Q: A phenylalanine on a strand stands out in this site, beside a helix and a long stretch of loop. What protein is it part of?

A: A DUF2188 domain-containing protein from an unclassified Mesotoga, possibly just one domain of it. All structures and binding outcomes here are computed, not measured.

Q: These are the sequences, the binder being a 94-residue minibinder.

Target: MDHHEELRKIPSISEEIIENIYHVRPHEGSWIVDHESEERIIHRFDEKDDTITAASELAGSSPEGKLVIHDSKGNVDRDETVRIR

Starting binder: SREAERRYRRFRRDIEGMDVLQREDKDRMLGLAREVLDRAFAGDSVQAAIAFLKLDKIAEQLKRAARRSLSPEQAERFARIVEENLRRLRELVQ

Here is the predicted structure of the unmutated complex.
């Protein structure tokens, strides 16, 4: 009997389907990206447009990505479904 | 910079040596790390940060998958190596 133990492998992330909701919010005179279900600020940018670009790229890495954009007072301005392509 | 290239080479060495990672995931991580360096060198700080954030997201996903599929000891070692390398790369985009 030819017996080889299979190497343990971490499953490929390309097969993972997760809901990804990212927020663009004002924060201390700048703008931040954060994840709806994770309690951490992902990154800060000086300009809102750059922040939206970053959040959009992060949301677009999954098939069910969503982007919630806030205005300068912190209120939700709009939301978008982000398509992979 | 030469320091940035040293950090990339360490990351590449560590990732390539991880038998637990699929080739596809190694390639994706290394490509993003290279983009961090290239964008940072070009002064494209916003795009460098975006590349790093994509890498960080993949790393988080892999750490969670490691906890589900590897022994606790192996998963912890994987997480430590990845976190240390990401900390070093994050300094390039701050």
């Amino acid at each position: 009997m030819d017996h080889h133990e299979e190497l343990r492998k971490i499953p490929s992330i390309s097969e993972e389907i997760i809901e990804n909701i990212y927020h663009v919010r004002p924060h201390e005179g700048s703008w931040i990206v954060d994840h709806e279900s994770e309690e951490r600020i992902i990154h800060r940018f000086d300009e809102k447009d750059d922040t939206i670009t970053a959040a959009s790229e992060l949301a677009g890495s999954s098939p069910e990505g969503k982007l919630v954009i806030h205005d300068s007072k912190g209120n939700v301005d709009r939301d978008e479904t982000v398509r992979i392509r | 910079s030469r320091e940035a290239e040293r950090r990339y080479r360490r990351f590449r060495r560590d990732i390539e040596g991880m038998d637990v990672l699929q080739r596809e995931d190694k390639d994706r991580m290394l490509g993003l790390a290279r983009e961090v360096l290239d964008r940072a060198f070009a002064g494209d700080s916003v795009q460098a940060a975006i590349a790093f954030l994509k890498l960080d997201k993949i790393a988080e996903q892999l750490k969670r998958a490691a906890r589900r599929s590897l022994s606790p000891e192996q998963a912890e070692r994987f997480a430590r190596i990845v976190e240390e390398n990401l900390r070093r790369l994050r300094e390039l985009v701050q």

How is each trial judged?

A: Against the reference, the best design so far, which is initially the starting binder.

Q: The first trial is R28V/K54H. Binder Arg28 rests on target Ile13, and Lys54 forms a salt bridge with target Glu57. Is predicted binding gained or reduced?

A: Reduced. Val28 makes no lasting contact, and His54 lies against target Leu58 instead. Binder Lys57 also loses hydrogen bonds to target Ser61 and the Leu58 backbone. The shorter side chains probably sacrifice useful reach and charge pairing.

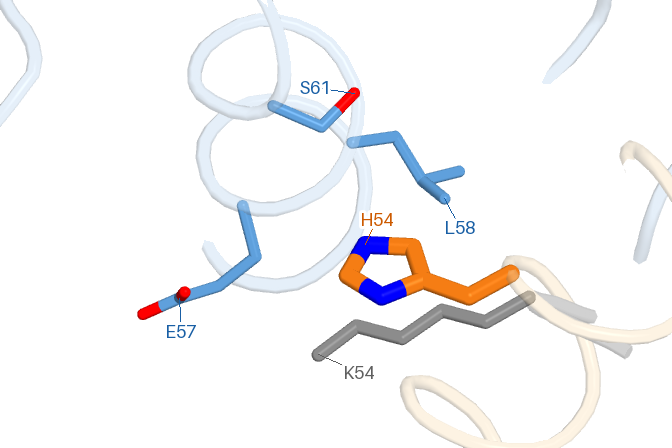
K54H near target Glu57, Leu58 and Ser61, with the old side chain gray, the new one orange and target residues blue. Dashes in these pictures mark polar contacts in a single prediction; the text counts only contacts that most of the models share.

Q: In L21V/V46H, binder Leu21 grazes target Lys9 and Ile10, while Val46, on helix 3, sits against target Phe45 and Asp50. Does this raise, lower or preserve predicted binding?

A: It lowers it sharply, leaving no reliable binding pose. Polar histidine may suit the Phe45 patch poorly, though the loop substitution could also be responsible.

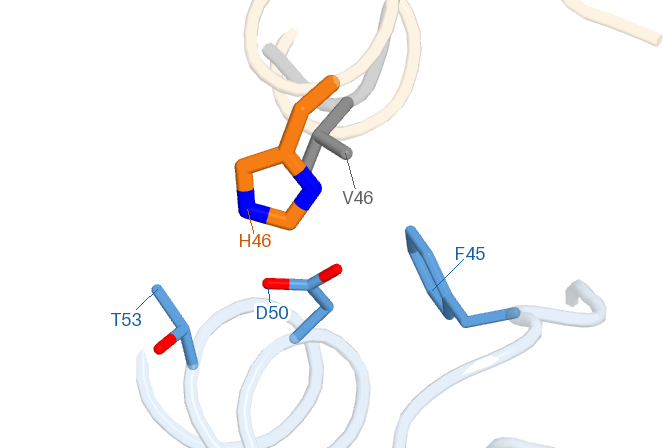
V46H with target Phe45, Asp50 and Thr53.

Q: V46I/K57P changes that same valine, along with binder Lys57, which hydrogen-bonds to target Asn20, Tyr22, Ser61 and the Leu58 backbone. Is it likely to strengthen binding?

A: No, it is predicted to weaken it. Ile46 keeps Asp50 but loses Phe45, and Pro57 has no stable partner. Proline cannot donate hydrogen bonds and tends to disrupt helices, making it the likelier cause.

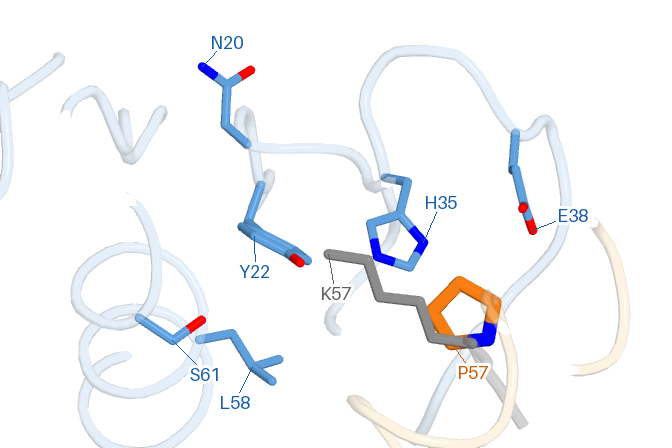
K57P with target residues including Asn20, Tyr22, Leu58 and Ser61.

Q: In Q22T/D56Q, binder Gln22 lies against target Lys9 and Ser12, and Asp56 forms a salt bridge with target Arg40. Is this a help, a hindrance or neither?

A: A large predicted help, and it becomes the reference. Thr22 only brushes target Ile10, while Gln56 lies along target Arg40 and Ile41. Binder Asp25, Leu53 and Lys57 gain packing on target Ile13, Ile41 and Ile18, respectively. Better packing may outweigh the lost salt bridge, but neither substitution can be credited alone.

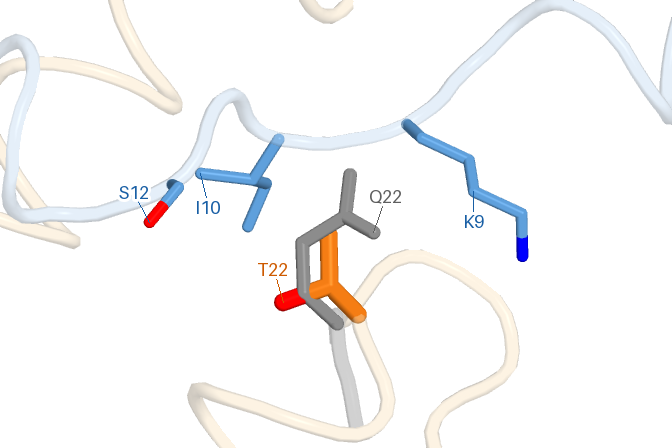
Q22T with target Lys9, Ile10 and Ser12.

Q: In D25S/I50R, binder Asp25 touches target Ser12 and Ile13 and hydrogen-bonds to the latter's backbone. Ile50 sits against Ala54 and Glu57 on the target's helix. Is binding gained or reduced?

A: Greatly reduced in the prediction, with no dependable pose. Serine may fall short of the backbone, and arginine may fit poorly over the small, nonpolar Ala54, despite the nearby glutamate.

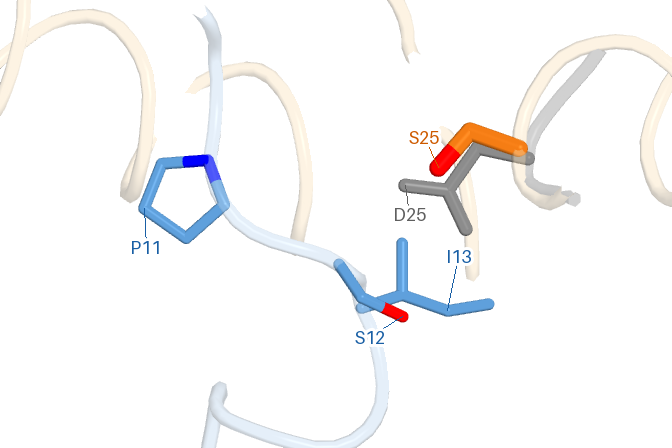
D25S overlaid on the reference pose, with target Pro11, Ser12 and Ile13.

Q: With L21Y/V46F, binder Leu21 starts at the fringe of target Lys9 and Ile10, and Val46 on target Phe45 and Asp50. Does this raise, lower or preserve binding?

A: It raises predicted binding, and this design is the new reference. Tyr21 hardly meets Lys9, whereas Phe46 keeps the valine's partners and adds target Thr53. Binder Arg64 also gains a salt bridge with target Glu19. The larger nonpolar ring plausibly covers the Phe45 patch better, though it is not tested alone.

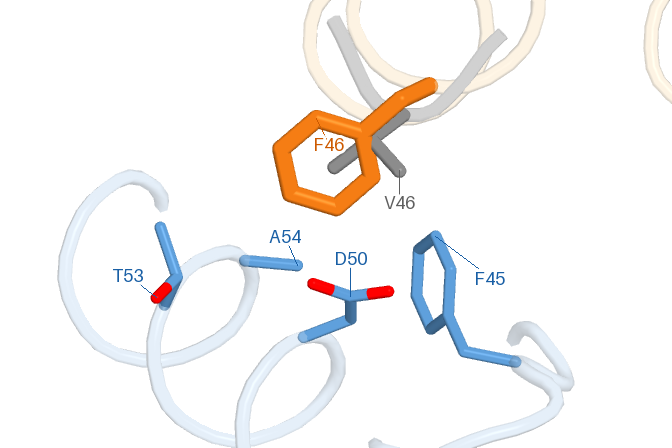
V46F with target Phe45, Asp50, Thr53 and Ala54.

Q: Y21F/A66V alters light contacts, binder Tyr21 with target Lys9 and Ala66 with target Ile10. Is it likely to strengthen binding?

A: No, the prediction is about neutral, so the reference stays. Phe21 settles on Ile10 and Val66 remains marginal, while binder Arg28 loses target Ile13. Small gains and losses may cancel, and the tyrosine hydroxyl appears dispensable.

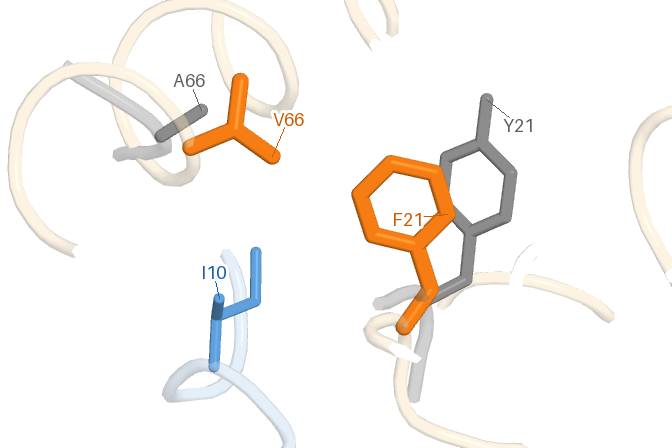
Y21F and A66V with target Ile10.

Q: In T22Q/I50N, binder Thr22 skims target Ile10 and Ser12, and Ile50 lies on target Ala54 and Glu57. What is the verdict?

A: A severe predicted hindrance, with no credible pose. Gln22 is compatible with a modelled complex in the starting binder, so suspicion falls more on Asn50, which puts a polar amide where a hydrocarbon packs.

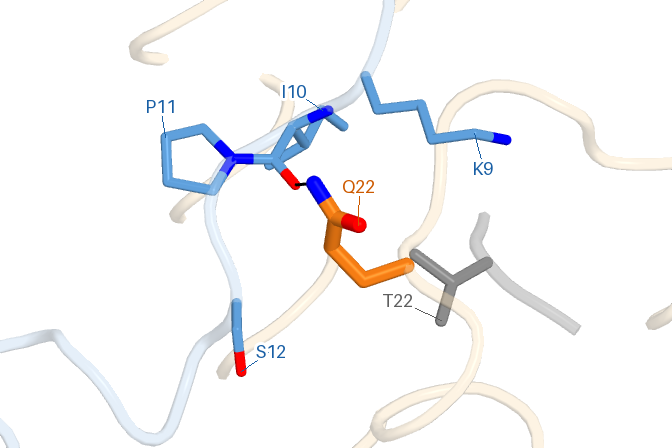
T22Q with target Lys9, Ile10, Pro11 and Ser12.

Q: In F46Y/E83R, binder Phe46 covers target Phe45, Asp50 and Thr53, and Glu83, on helix 4, forms a salt bridge with target Arg40. Is binding gained or reduced?

A: Predicted binding is heavily reduced, and no trustworthy pose emerges. Arg83 would put a positive charge beside Arg40, and the added hydroxyl at 46 may be hard to accommodate. Either could be the cause.

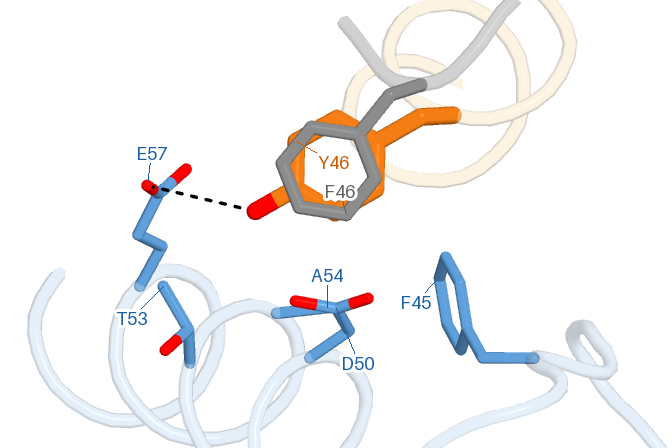
F46Y with target Phe45, Asp50, Thr53, Ala54 and Glu57.

Q: I50K/F78M replaces binder Ile50, against target Ala54 and Glu57, and Phe78, which has no consistent target contact. Does it raise, lower or preserve binding?

A: It lowers predicted binding steeply, and the pose is uncertain. Arginine, asparagine and lysine at 50 all accompany this result, suggesting a need for nonpolar packing. Each comes with another substitution, however, and Met78 might disturb the binder's own fold.

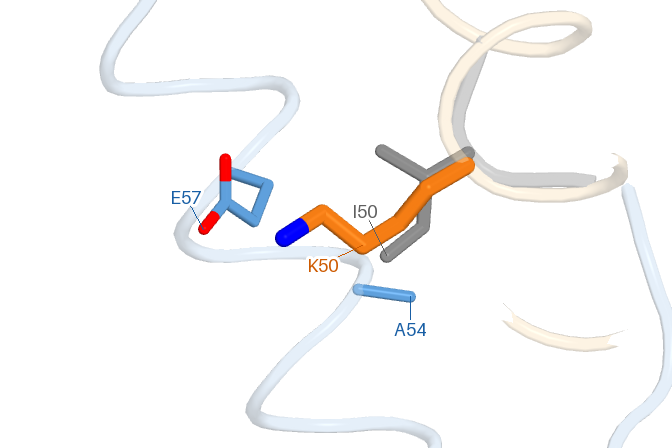
I50K superimposed on the reference pose, with target Ala54 and Glu57.

Q: In S69F/E83K, binder Ser69 lightly touches target Arg8, Ile10 and Pro11, and Glu83 pairs with target Arg40. Is this likely to strengthen binding?

A: No, it is expected to weaken it greatly. Phe69 rests on Pro11 and makes a backbone hydrogen bond with Arg8, but Lys83 leaves Arg40. Binder Ala49 loses target His43 and Phe45, and Leu53 loses target Ile41. New loop contacts apparently cannot offset the lost charge pair and strand packing.

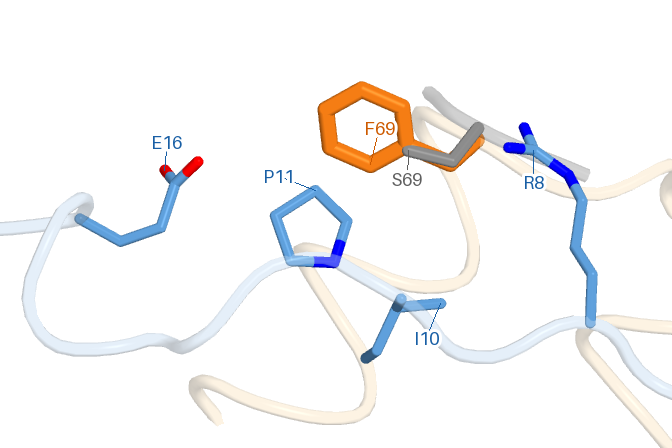
S69F with target Arg8, Ile10, Pro11 and Glu16.

Q: In K57N/R90Q, binder Lys57 lies among target Ile18, Tyr22, Ile41 and Leu58, hydrogen-bonding to Asn20, Ser61, Ser62 and the Leu58 backbone. Binder Arg90 sits near the like-charged target Arg40. Help, hindrance or neither?

A: A major hindrance, as modelled. The pose shifts, Asn57 has only a hydrogen bond to Tyr22, and Gln90 makes no persistent contact. Asparagine is probably too short to replace lysine, and any relief of repulsion at 90 does not compensate.

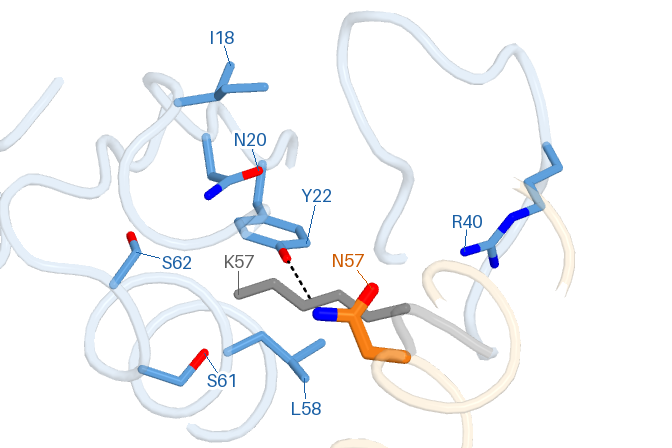
K57N with target residues including Asn20, Tyr22, Leu58, Ser61 and Ser62.

Q: In A49G/E83S, binder Ala49 nestles against target His43 and Phe45, and Glu83 is salt-bridged to target Arg40. Is binding gained or reduced?

A: Strongly reduced, by prediction, with no convincing pose. Glycine removes the contacting methyl group and can loosen a helix. Serine removes the negative charge, so even a neutral replacement at 83 may be costly, although the effects cannot be separated.

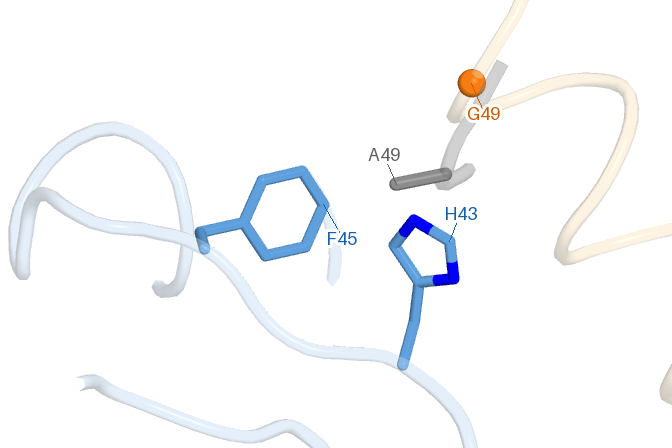
A49G with target His43 and Phe45.

Q: In R68M/L70M, binder Arg68 forms a salt bridge with target Glu16, and Leu70 leans on target Arg8 and Ile10. Does this raise, lower or preserve binding?

A: It roughly preserves predicted binding, and the reference stands. Met68 has no regular partner, while Met70 touches target Leu7 and Ile10. The salt bridge may be worth little, or the new packing may make up for it.

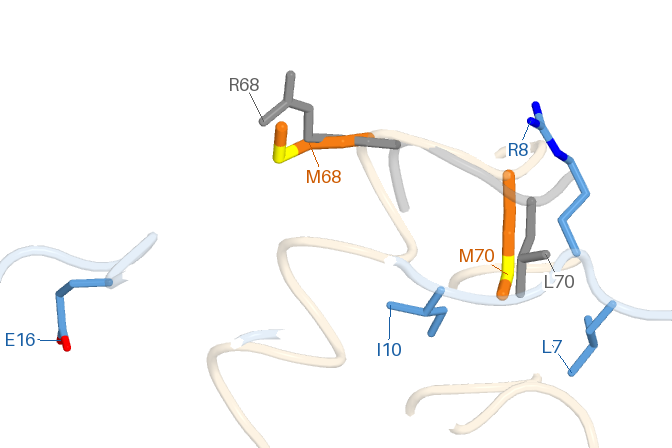
L70M and R68M with target Leu7, Arg8, Ile10 and Glu16.

Q: In V20W/D25F, binder Val20 shares a backbone hydrogen bond with target Ile10. Asp25 touches target Ser12 and Ile13 and bonds to the Ile13 backbone. Is this likely to strengthen binding?

A: No, it is predicted to weaken it considerably. Trp20 only grazes Ile10, and Phe25 lies on target Pro11, Ser12 and Ile13, with the hydrogen bonds gone. Binder Gln56 also loses target Arg40 and Ile41. The bulky rings may prevent a close fit.

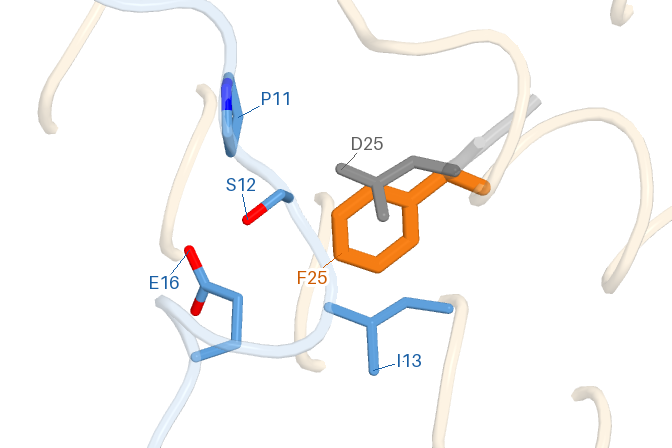
D25F with target Pro11, Ser12, Ile13 and Glu16.

Q: V20A/K57P changes binder Val20, backbone-bonded to target Ile10, and Lys57, with its network around target Asn20, Leu58, Ser61 and Ser62. What is the verdict?

A: A large predicted hindrance. Ala20 loses hold of Ile10, and Pro57 only packs against Leu58. Binder Glu60 gains a salt bridge with target Arg40, but that seems little recompense for the lysine's network. Alanine has the same backbone groups as valine, so its lost bond may reflect loop movement.

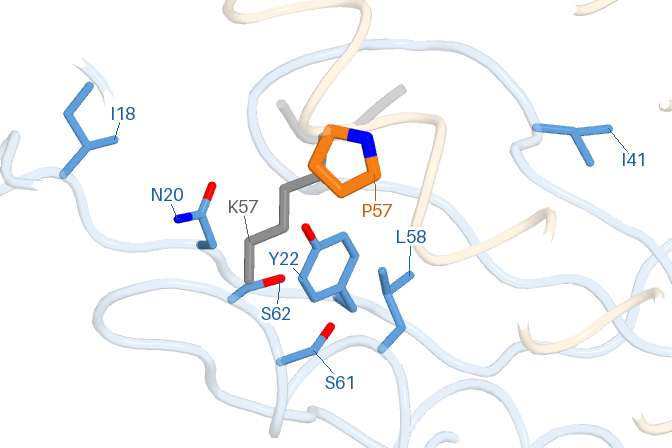
K57P with target Ile18, Asn20, Tyr22, Ile41, Leu58, Ser61 and Ser62.

Q: Which design is best overall?

A: The one carrying L21Y/Q22T/V46F/D56Q. It is predicted to bind far better than the start, with a confidently modelled interface.

Final binder: SREAERRYRRFRRDIEGMDVYTREDKDRMLGLAREVLDRAFAGDSFQAAIAFLKLQKIAEQLKRAARRSLSPEQAERFARIVEENLRRLRELVQ

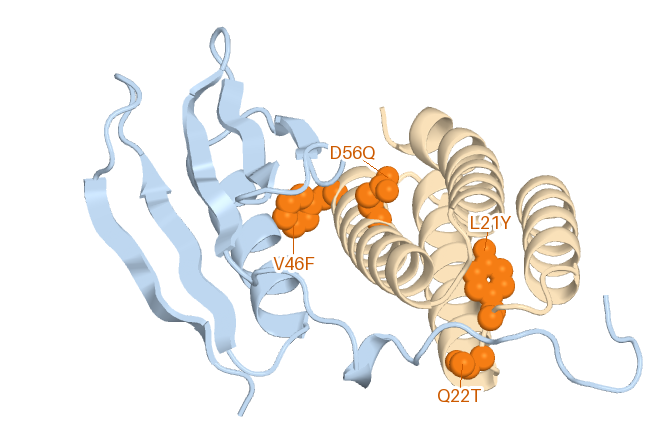
The final complex, with the target pale blue, the binder pale orange and side chains that differ from the start as orange spheres.

Q: What does this target want from a binder?

A: Substitutions come in pairs, so each preference is an inference. The predictions favor nonpolar packing along binder helix 3: Phe46 and Ala49 by target Phe45, Ile50 over target Ala54, and Leu53 against target Ile41, Ile42, His43 and Leu58. They favor a long hydrogen-bond donor, Lys57, reaching target Asn20, Ser61 and Ser62. Around target Arg40, they favor neutral Gln56, introduced with Thr22, and acidic Glu83. Binder Val20 and Asp25 secure the target's loop through its backbone, while binder positions 21, 66, 68 and 70 look more tolerant.

The predictions argue against polar groups at binder positions 46 and 50, glycine at 49, proline or a short side chain at 57, losing the acid at 83, and bulky rings at 20 and 25.